# Design review of a nanobody against a putative pterin-4-alpha-carbinolamine dehydratase

Target, a bacterial putative pterin-4-alpha-carbinolamine dehydratase: MNPLSRSSCEACSAGSKALSAEQCTALLQQLPGWQLSSTDGMAQLSKTYLFSNFSQALAFSNQVGSISEAQNHHPQLVTEWGKVTVRWWTHALAGLHRNDFIMAARTDDLAQHAEGLKSS

Starting nanobody, numbered sequentially along its chain: QVKLQQSGGGLVQPGGSLRLSCAASESISRIVMLGWYRQAPGNQRELVATIFSDDITMYADSVKGRFTISRDNAKNTVYLQMNNLEPGDTAVYYCNLLVQINGYSRKNYWGQGTQVTVSS

Co-folded model of the target and the binder:
């Protein structure tokens, strides 16, 4: 279990700011398989998980949805046959917050127990 | 193993420019991130600039607007263009490459270091 996944998410207030380059670099090193990507000019954490079929991919997406609702912090989920792409970012900051890295680590924890997950 | 060979650097007057190069022994088109760090005598190493897999760039506040990180995937080389250099930029500059080894592990590789000296 990644220690980052056990961290508490913080409330993202109007005074919160996006992480520095040094902070993002250090946190990304703790998240194997995650990369930064850009969508509509915003930096996002992105990872793709492979599954044996569509049903298992959809079930994983629903599990990610459940932890997202619990934390009131929501990712982009792209569910395809045998594949789920998960992207985390903080809309209020148009960038990355420490919460995004925490939720990415928790997504990995869900994946470790997901039915039909393919090894990379 | 990935090997990083640095070149460039040297002595320059304040306001001058230098370009550092870091050539990788393997393709850099699929790296997690590649960055430049610097260390002055008696100080901790600090991040200067980072370029990520999707060409997202991030900079330390002290170099924003003066330094530009870029890469040439065909030459497996990353560059740091340093303009309007100040004496505070004097340091040994290191390139660093973070590579995804497999689905759940990553490894850092470091170049040998290049001295940059800014003095009148």
């Amino acid at each position: 279990m990644n220690p980052l996944s056990r961290s508490s998410c913080e409330a993202c207030s109007a005074g919160s700011k996006a992480l520095s380059a040094e902070q993002c670099t250090a946190l990304l090193q703790q998240l194997p398989g995650w990369q930064l990507s850009s969508t509509d000019g915003m930096a996002q954490l992105s990872k793709t998980y492979l599954f044996s079929n569509f049903s298992q991919a959809l079930a994983f997406s629903n599990q990610v949805g459940s932890i997202s609702e619990a934390q009131n912090h929501h990712p982009q989920l792209v569910t395809e046959w045998g594949k789920v792409t998960v992207r985390w970012w903080t809309h209020a900051l148009a960038g990355l917050h420490r919460n995004d890295f925490i939720m990415a680590a928790r997504t990995d924890d869900l994946a470790q127990h997901a039915e039909g997950l393919k090894s990379s | 193993q990935v090997k990083l060979q640095q070149s460039g650097g040297g002595l320059v007057q304040p306001g001058g420019s230098l370009r550092l190069s870091c050539a990788a022994s393997e393709s850099i088109s699929r790296i997690v991130m590649l960055g430049w760090y610097r260390q002055a005598p008696g100080n901790q190493r600090e991040l200067v600039a980072t370029i990520f897999s999707d060409d997202i760039t991030m900079y330390a506040d002290s170099v924003k607007g003066r330094f530009t990180i870029s890469r040439d995937n065909a030459k497996n080389t990353v560059y740091l263009q340093m303009n309007n250099l100040e004496p505070g930029d004097t340091a040994v500059y290191y390139c660093n490459l973070l590579v995804q080894i497999n689905g759940y592990s990553r490894k850092n590789y470091w170049g040998q270091g290049t001295q940059v000296t800014v003095s009148s």

Every structure and outcome described here was predicted by computation, and none was measured.

Mutant 1. With Met58Arg engineered into CDR2, the nanobody was predicted to be a far looser partner than the starting design. The binder's Met58 had rested against Ala21 and Cys24 on a target helix, whereas the mutant could not be placed reliably on the target. Those small, largely nonpolar residues probably offered little to compensate for burying a charge. The starting design remained the current lead.

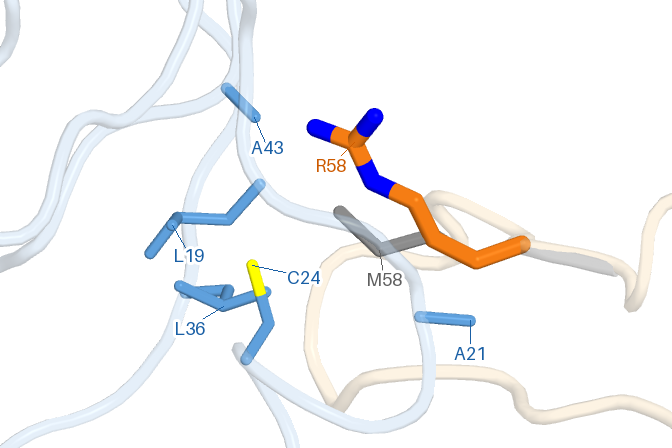
Met58Arg laid onto the earlier pose, with the old side chain in gray, the new one in orange and target residues, including Ala21 and Cys24, in blue. In every panel, a dashed line is a polar contact in that particular model; the text follows the consensus of the predictions, so the two can differ.

Mutant 2. Under Arg106Val, in CDR3, the modelled interface became much weaker. The binder's Arg106 had hydrogen-bonded to the backbone of target Leu28, Leu31 and Trp34 and lain against Pro32, where the helix gives way to a loop. No dependable binding pose emerged with valine. Its short side chain cannot donate hydrogen bonds to exposed backbone carbonyls, which plausibly explained the loss.

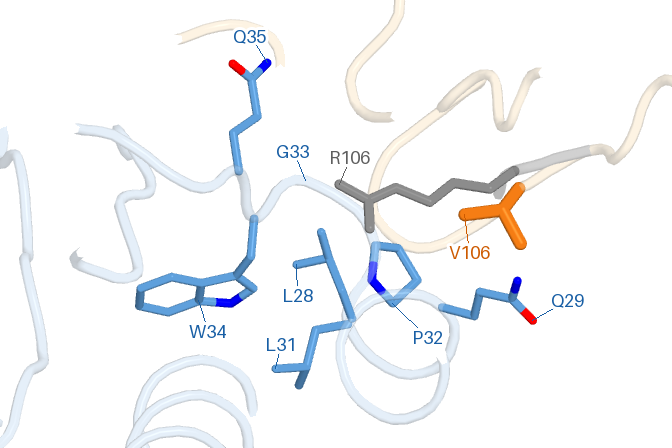
Arg106Val laid onto the earlier pose, beside target Leu28, Leu31, Pro32 and Trp34.

Mutant 3. For predicted binding, Arg106Leu was also strongly detrimental. The arginine's bonds to the target backbone again gave way to an uncertain placement of the whole nanobody. Leucine reaches farther than valine but is just as unable to hydrogen-bond through its side chain, so the two mutants suggested that hydrophobic bulk could not stand in for a polar tip here.

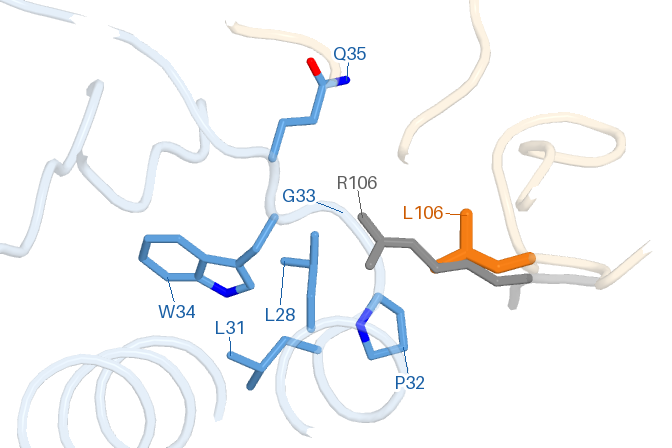
Arg106Leu laid onto the earlier pose, with target Leu28 and Leu31 through Gln35.

Mutant 4. The computed interaction between the target and the Phe52Arg variant suffered badly. In the current lead, Phe52 of CDR2 sat against target Leu28 on the helix and Leu36 on a strand, but the mutant had no trustworthy bound arrangement. The leucines presented a hydrophobic patch that presumably suited an aromatic ring far better than a charged group.

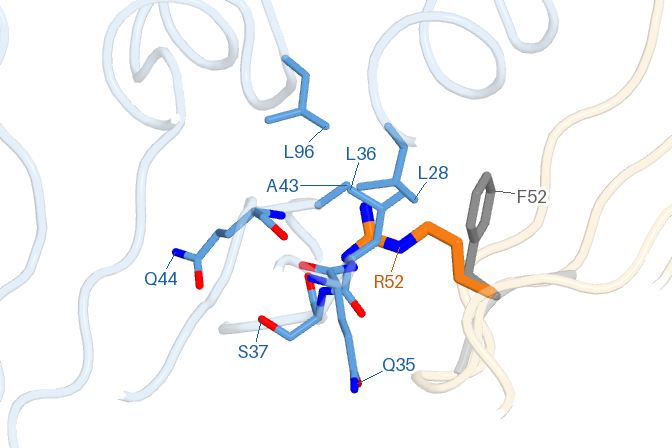
Phe52Arg laid onto the earlier pose, near target Leu28, Leu36 and Ala43.

Mutant 5. With Gln100Asn built into CDR3, the nanobody was predicted to be a tighter partner. The shorter amide kept the hydrogen bond to the backbone of target Gly33 and also nestled against that residue. Elsewhere, the binder's Gly103 backbone bonded to target Lys47, its Asn108 bonded to target Gln29, and its Arg106 settled against target Leu31. Removing a methylene may have let the whole loop sit closer. This mutant became the current lead.

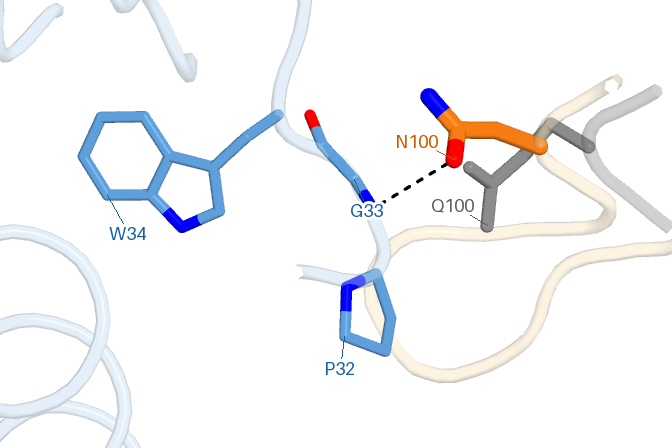
Gln100Asn beside target Pro32, Gly33 and Trp34.

Mutant 6. Under Tyr104Phe, in CDR3, the modelled interface became stronger. Tyrosine had only grazed target Pro32, Leu117, Lys118 and Ser119, whereas phenylalanine packed against Leu117 and Ser119 in the target's C-terminal tail. Without the hydroxyl, the ring was probably easier to bury. The binder's Thr50 also gained a hydrogen bond to target Thr25, while its Arg106 lost bonds to target Leu28 and Leu31 and met Gln30. The replacement was carried forward.

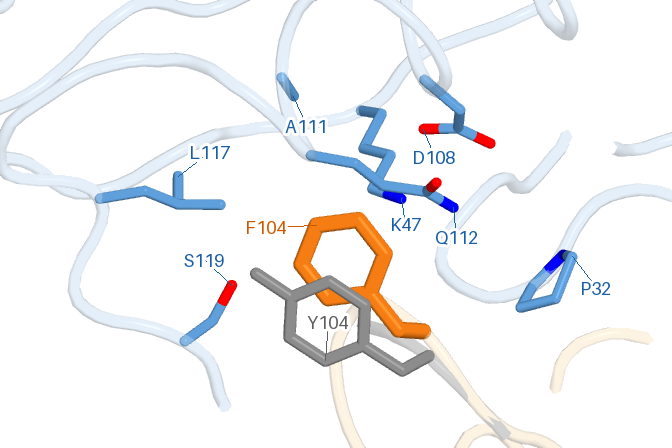
Tyr104Phe with target Pro32, Leu117 and Ser119.

Mutant 7. For predicted binding, Asn102His in CDR3 was highly detrimental. Asparagine had merely brushed target Gly33 and Ser120, and histidine made no lasting contact. Although some contacts appeared elsewhere, the binder's Asn100 lost both its hydrogen bond and its packing with target Gly33. The damage therefore seemed indirect, perhaps arising from a change in loop shape.

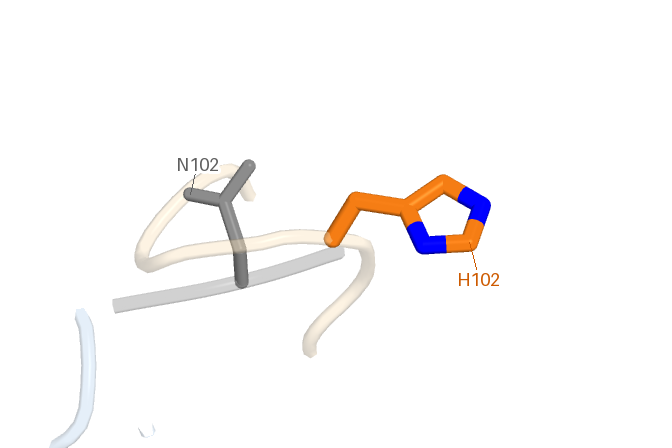
Asn102His with the old binder laid onto the new pose and no target residue near enough to draw.

Mutant 8. The computed interaction with the Ser105Gly variant suffered greatly. This CDR3 position only skimmed target Pro32 before and after the replacement, so the contacts did not explain the result. One possibility was that glycine made the loop more flexible and less apt to hold its bound shape.

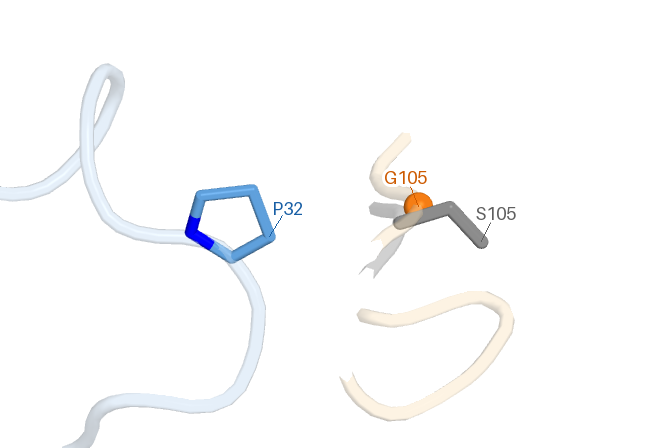
Ser105Gly next to target Pro32.

Mutant 9. With Asp54Phe in CDR2 and Gly103Pro in CDR3, the nanobody was predicted to be a looser partner. Phenylalanine lay on target Ser37 and Ser38 but lacked the aspartate's bond to the Ser38 backbone. Proline retained the backbone bond to target Lys47 and added contact with Ser119. Despite new bonds elsewhere, the binder's Thr50 and Ser53 lost theirs to target Thr25 and Leu36, respectively. Neither replacement could be blamed alone.

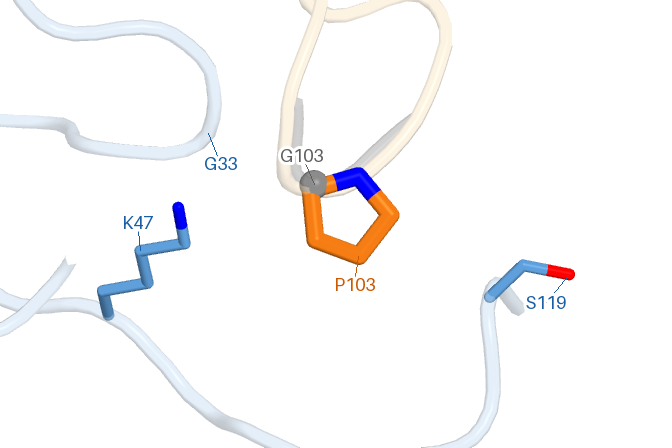
Gly103Pro among target Gly33, Lys47 and Ser119.

Mutant 10. Under Gly103Glu and Phe104Val together, the modelled interface became much weaker. Glutamate might have paired with target Lys47, but it hardly reached that residue, and the backbone bond to it disappeared. Valine gave up the ring's packing on target Leu117 and Ser119, and the binder's Asn108 lost its bond to target Gln29. CDR3 appeared to have loosened, though each replacement's share was unresolved.

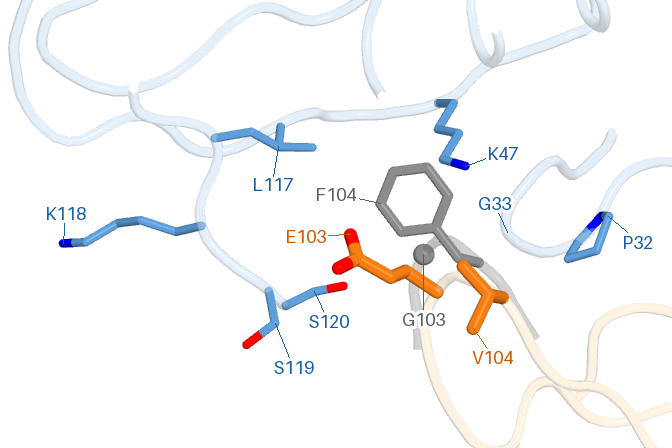
Gly103Glu and Phe104Val with target Pro32, Lys47, Leu117 and Ser119.

Mutant 11. For predicted binding, Phe104Lys alone was severely detrimental. Lysine left target Leu117 and Ser119 and made only glancing contact with Pro32. The binder's Arg106 exchanged a bond to the backbone of target Gln29 for bonds to Leu28, Leu31 and Trp34, which evidently did not compensate. A flexible, charged chain seemed a poor substitute for a nonpolar ring against the target's tail.

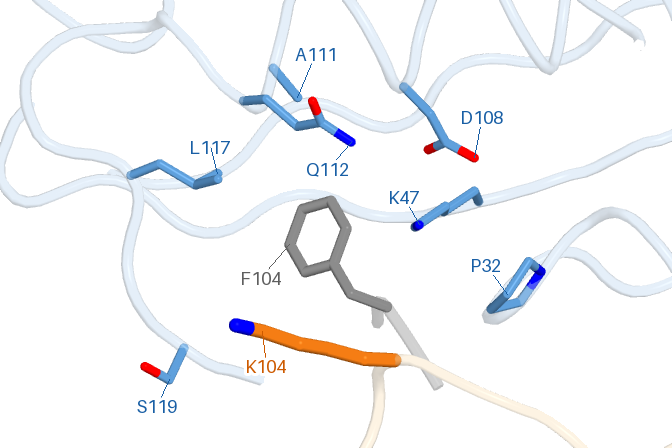
Phe104Lys with target Pro32, Leu117 and Ser119.

Mutant 12. The computed interaction with the variant carrying Ser53Arg in CDR2 and Phe104Leu suffered heavily. Arginine bonded to target Gln35 but dropped the serine's bond to the Leu36 backbone, and the binder's Asp54 lost its bond to target Ser38. Leucine, though hydrophobic, did not maintain the packing on target Leu117 and Ser119. Disruption at the strand, the tail or both could have been responsible.

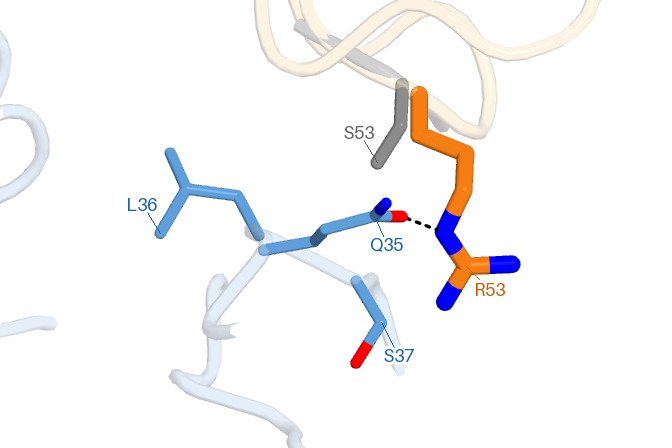
Ser53Arg alongside target Gln35, Leu36 and Ser37.

Mutant 13. With Gly103Trp introduced, the nanobody was predicted to be a looser partner. Tryptophan spread over target Lys47, Tyr49, Leu117, Ser119 and Ser120 and hydrogen-bonded to the last of these. However, the backbone bond to target Lys47 was gone, as were the bonds from binder Thr50 and Ser53 to target Thr25 and Leu36. The bulky ring may have won its local contacts by shifting the rest of the nanobody.

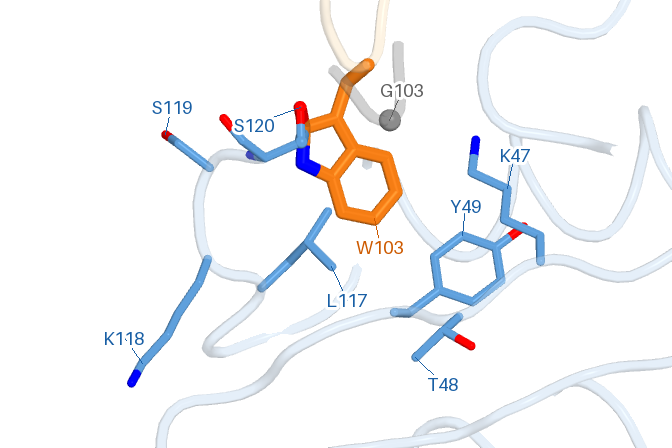
Gly103Trp with target Lys47, Tyr49 and Leu117 through Ser120.

Mutant 14. Under Phe104Leu and Asn108Arg, both in CDR3, the modelled interface became far weaker. In the current lead, the phenylalanine lay on target Leu117 and Ser119, and the asparagine bonded to target Gln29. The mutant yielded no credible pose for comparison. The two effects could not be separated, although every mutant lacking a ring at binder position 104 had fared very poorly.

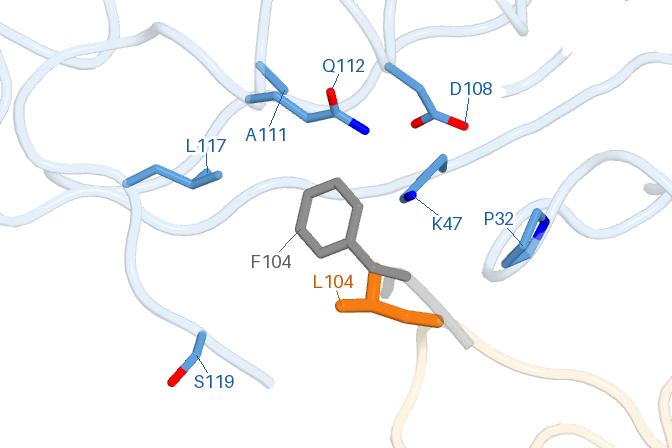
Phe104Leu with target Pro32, Ala111, Leu117 and Ser119.

Mutant 15. For predicted binding, Ile56Leu in CDR2 combined with Gly103Lys was detrimental. Leucine stayed on target Ser37, Ser38 and Ala43 but lost the isoleucine's contact with Leu36. Lysine kept the backbone bond to target Lys47, lay against it and bonded to the Thr48 backbone. Binder Thr50 and Ser53 again lost their bonds to target Thr25 and Leu36. Altered branching at the strand or repulsion between neighboring lysines might have contributed.

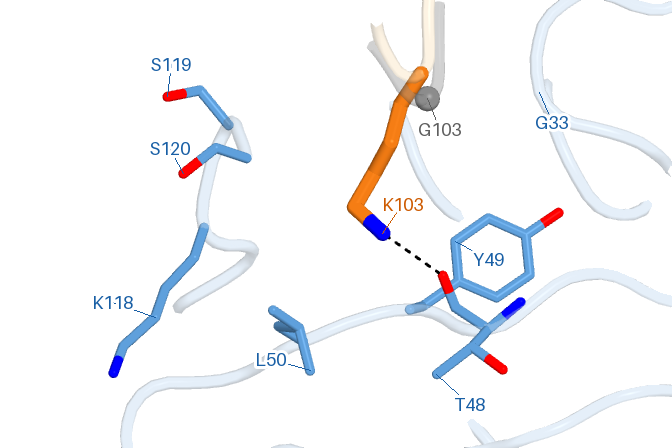
Gly103Lys near target Gly33, Thr48 and Tyr49.

Mutant 16. The computed interaction with the Asp54Ala variant benefited. Alanine still touched target Ser37 but made no bond to the Ser38 backbone, and the binder's Ile56 lost contact with both serines. These losses did not explain the gain. Possibly the aspartate had cost more to strip of water than its hydrogen bond repaid. Asp54Ala joined the current lead.

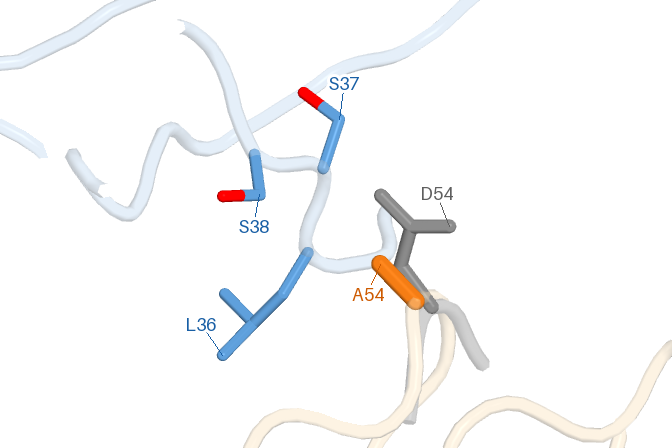
Asp54Ala beside target Leu36, Ser37 and Ser38.

Mutant 17. With Gly103Leu and Arg106Gln engineered into CDR3, the nanobody was predicted to be a tighter partner. Leucine preserved the backbone bond to target Lys47 and added packing against Lys47 and Leu117. Glutamine, also a hydrogen-bond donor, kept the arginine's bond to the backbone of target Gln29 and its contacts with Gln29 and Pro32. The binder's Phe104 exchanged target Ser119 for Asp108 and Gln112 on a helix. The added packing may have helped, but neither replacement was tested alone. Both were kept.

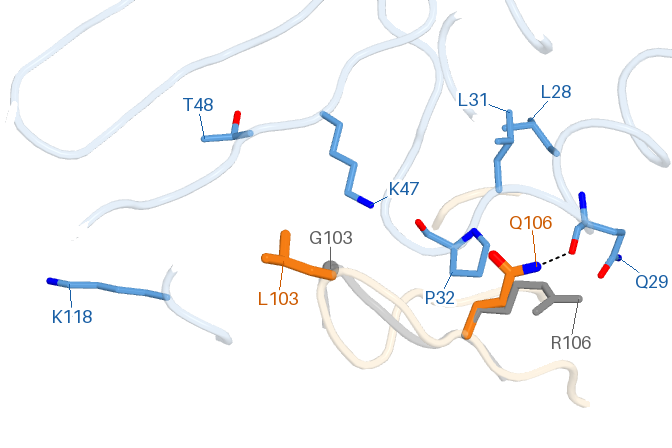
Gly103Leu and Arg106Gln with target Gln29, Pro32 and Lys47.

Mutant 17 was the best design overall. It carried Asp54Ala, Gln100Asn, Gly103Leu, Tyr104Phe and Arg106Gln, and was predicted to bind far better than the starting nanobody, with a confidently modelled interface.

Final nanobody: QVKLQQSGGGLVQPGGSLRLSCAASESISRIVMLGWYRQAPGNQRELVATIFSADITMYADSVKGRFTISRDNAKNTVYLQMNNLEPGDTAVYYCNLLVNINLFSQKNYWGQGTQVTVSS

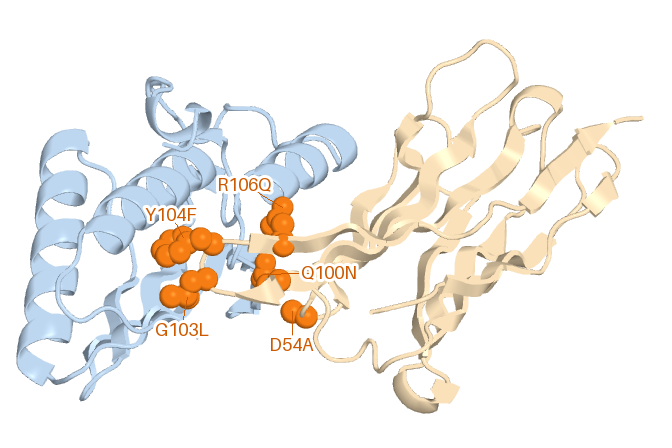
The whole final complex, with the target in pale blue, the binder in pale orange and the side chains that differ from the start as orange spheres.

On the target's helix from Ala21 to Gln29 and the adjacent strand, the predictions favored a largely hydrophobic binder face. Binder Met33, Leu47, Phe52, Ile56, Met58 and Leu98 supplied the packing, and arginine at 52 or 58 was strongly disfavored. Small hydroxyl side chains at binder positions 50 and 53 bonded to target Thr25 and the Leu36 backbone, links that many poorer mutants lost. At binder position 54, small, uncharged alanine was preferred to aspartate.

In CDR3, the predictions favored hydrogen-bond donors facing the end of that helix and the loop after it: a short amide at 100, a longer polar side chain at 106 and the retained asparagine at 108. Toward target Lys47 and Leu117, they favored phenylalanine at binder position 104 and, alongside Gln106, a leucine at 103 that preserved its backbone bond. The choices to avoid were aliphatic residues at 106, loss of the ring at 104, tryptophan at 103, and Asn102His or Ser105Gly, both predicted to be very costly even though those positions scarcely met the target.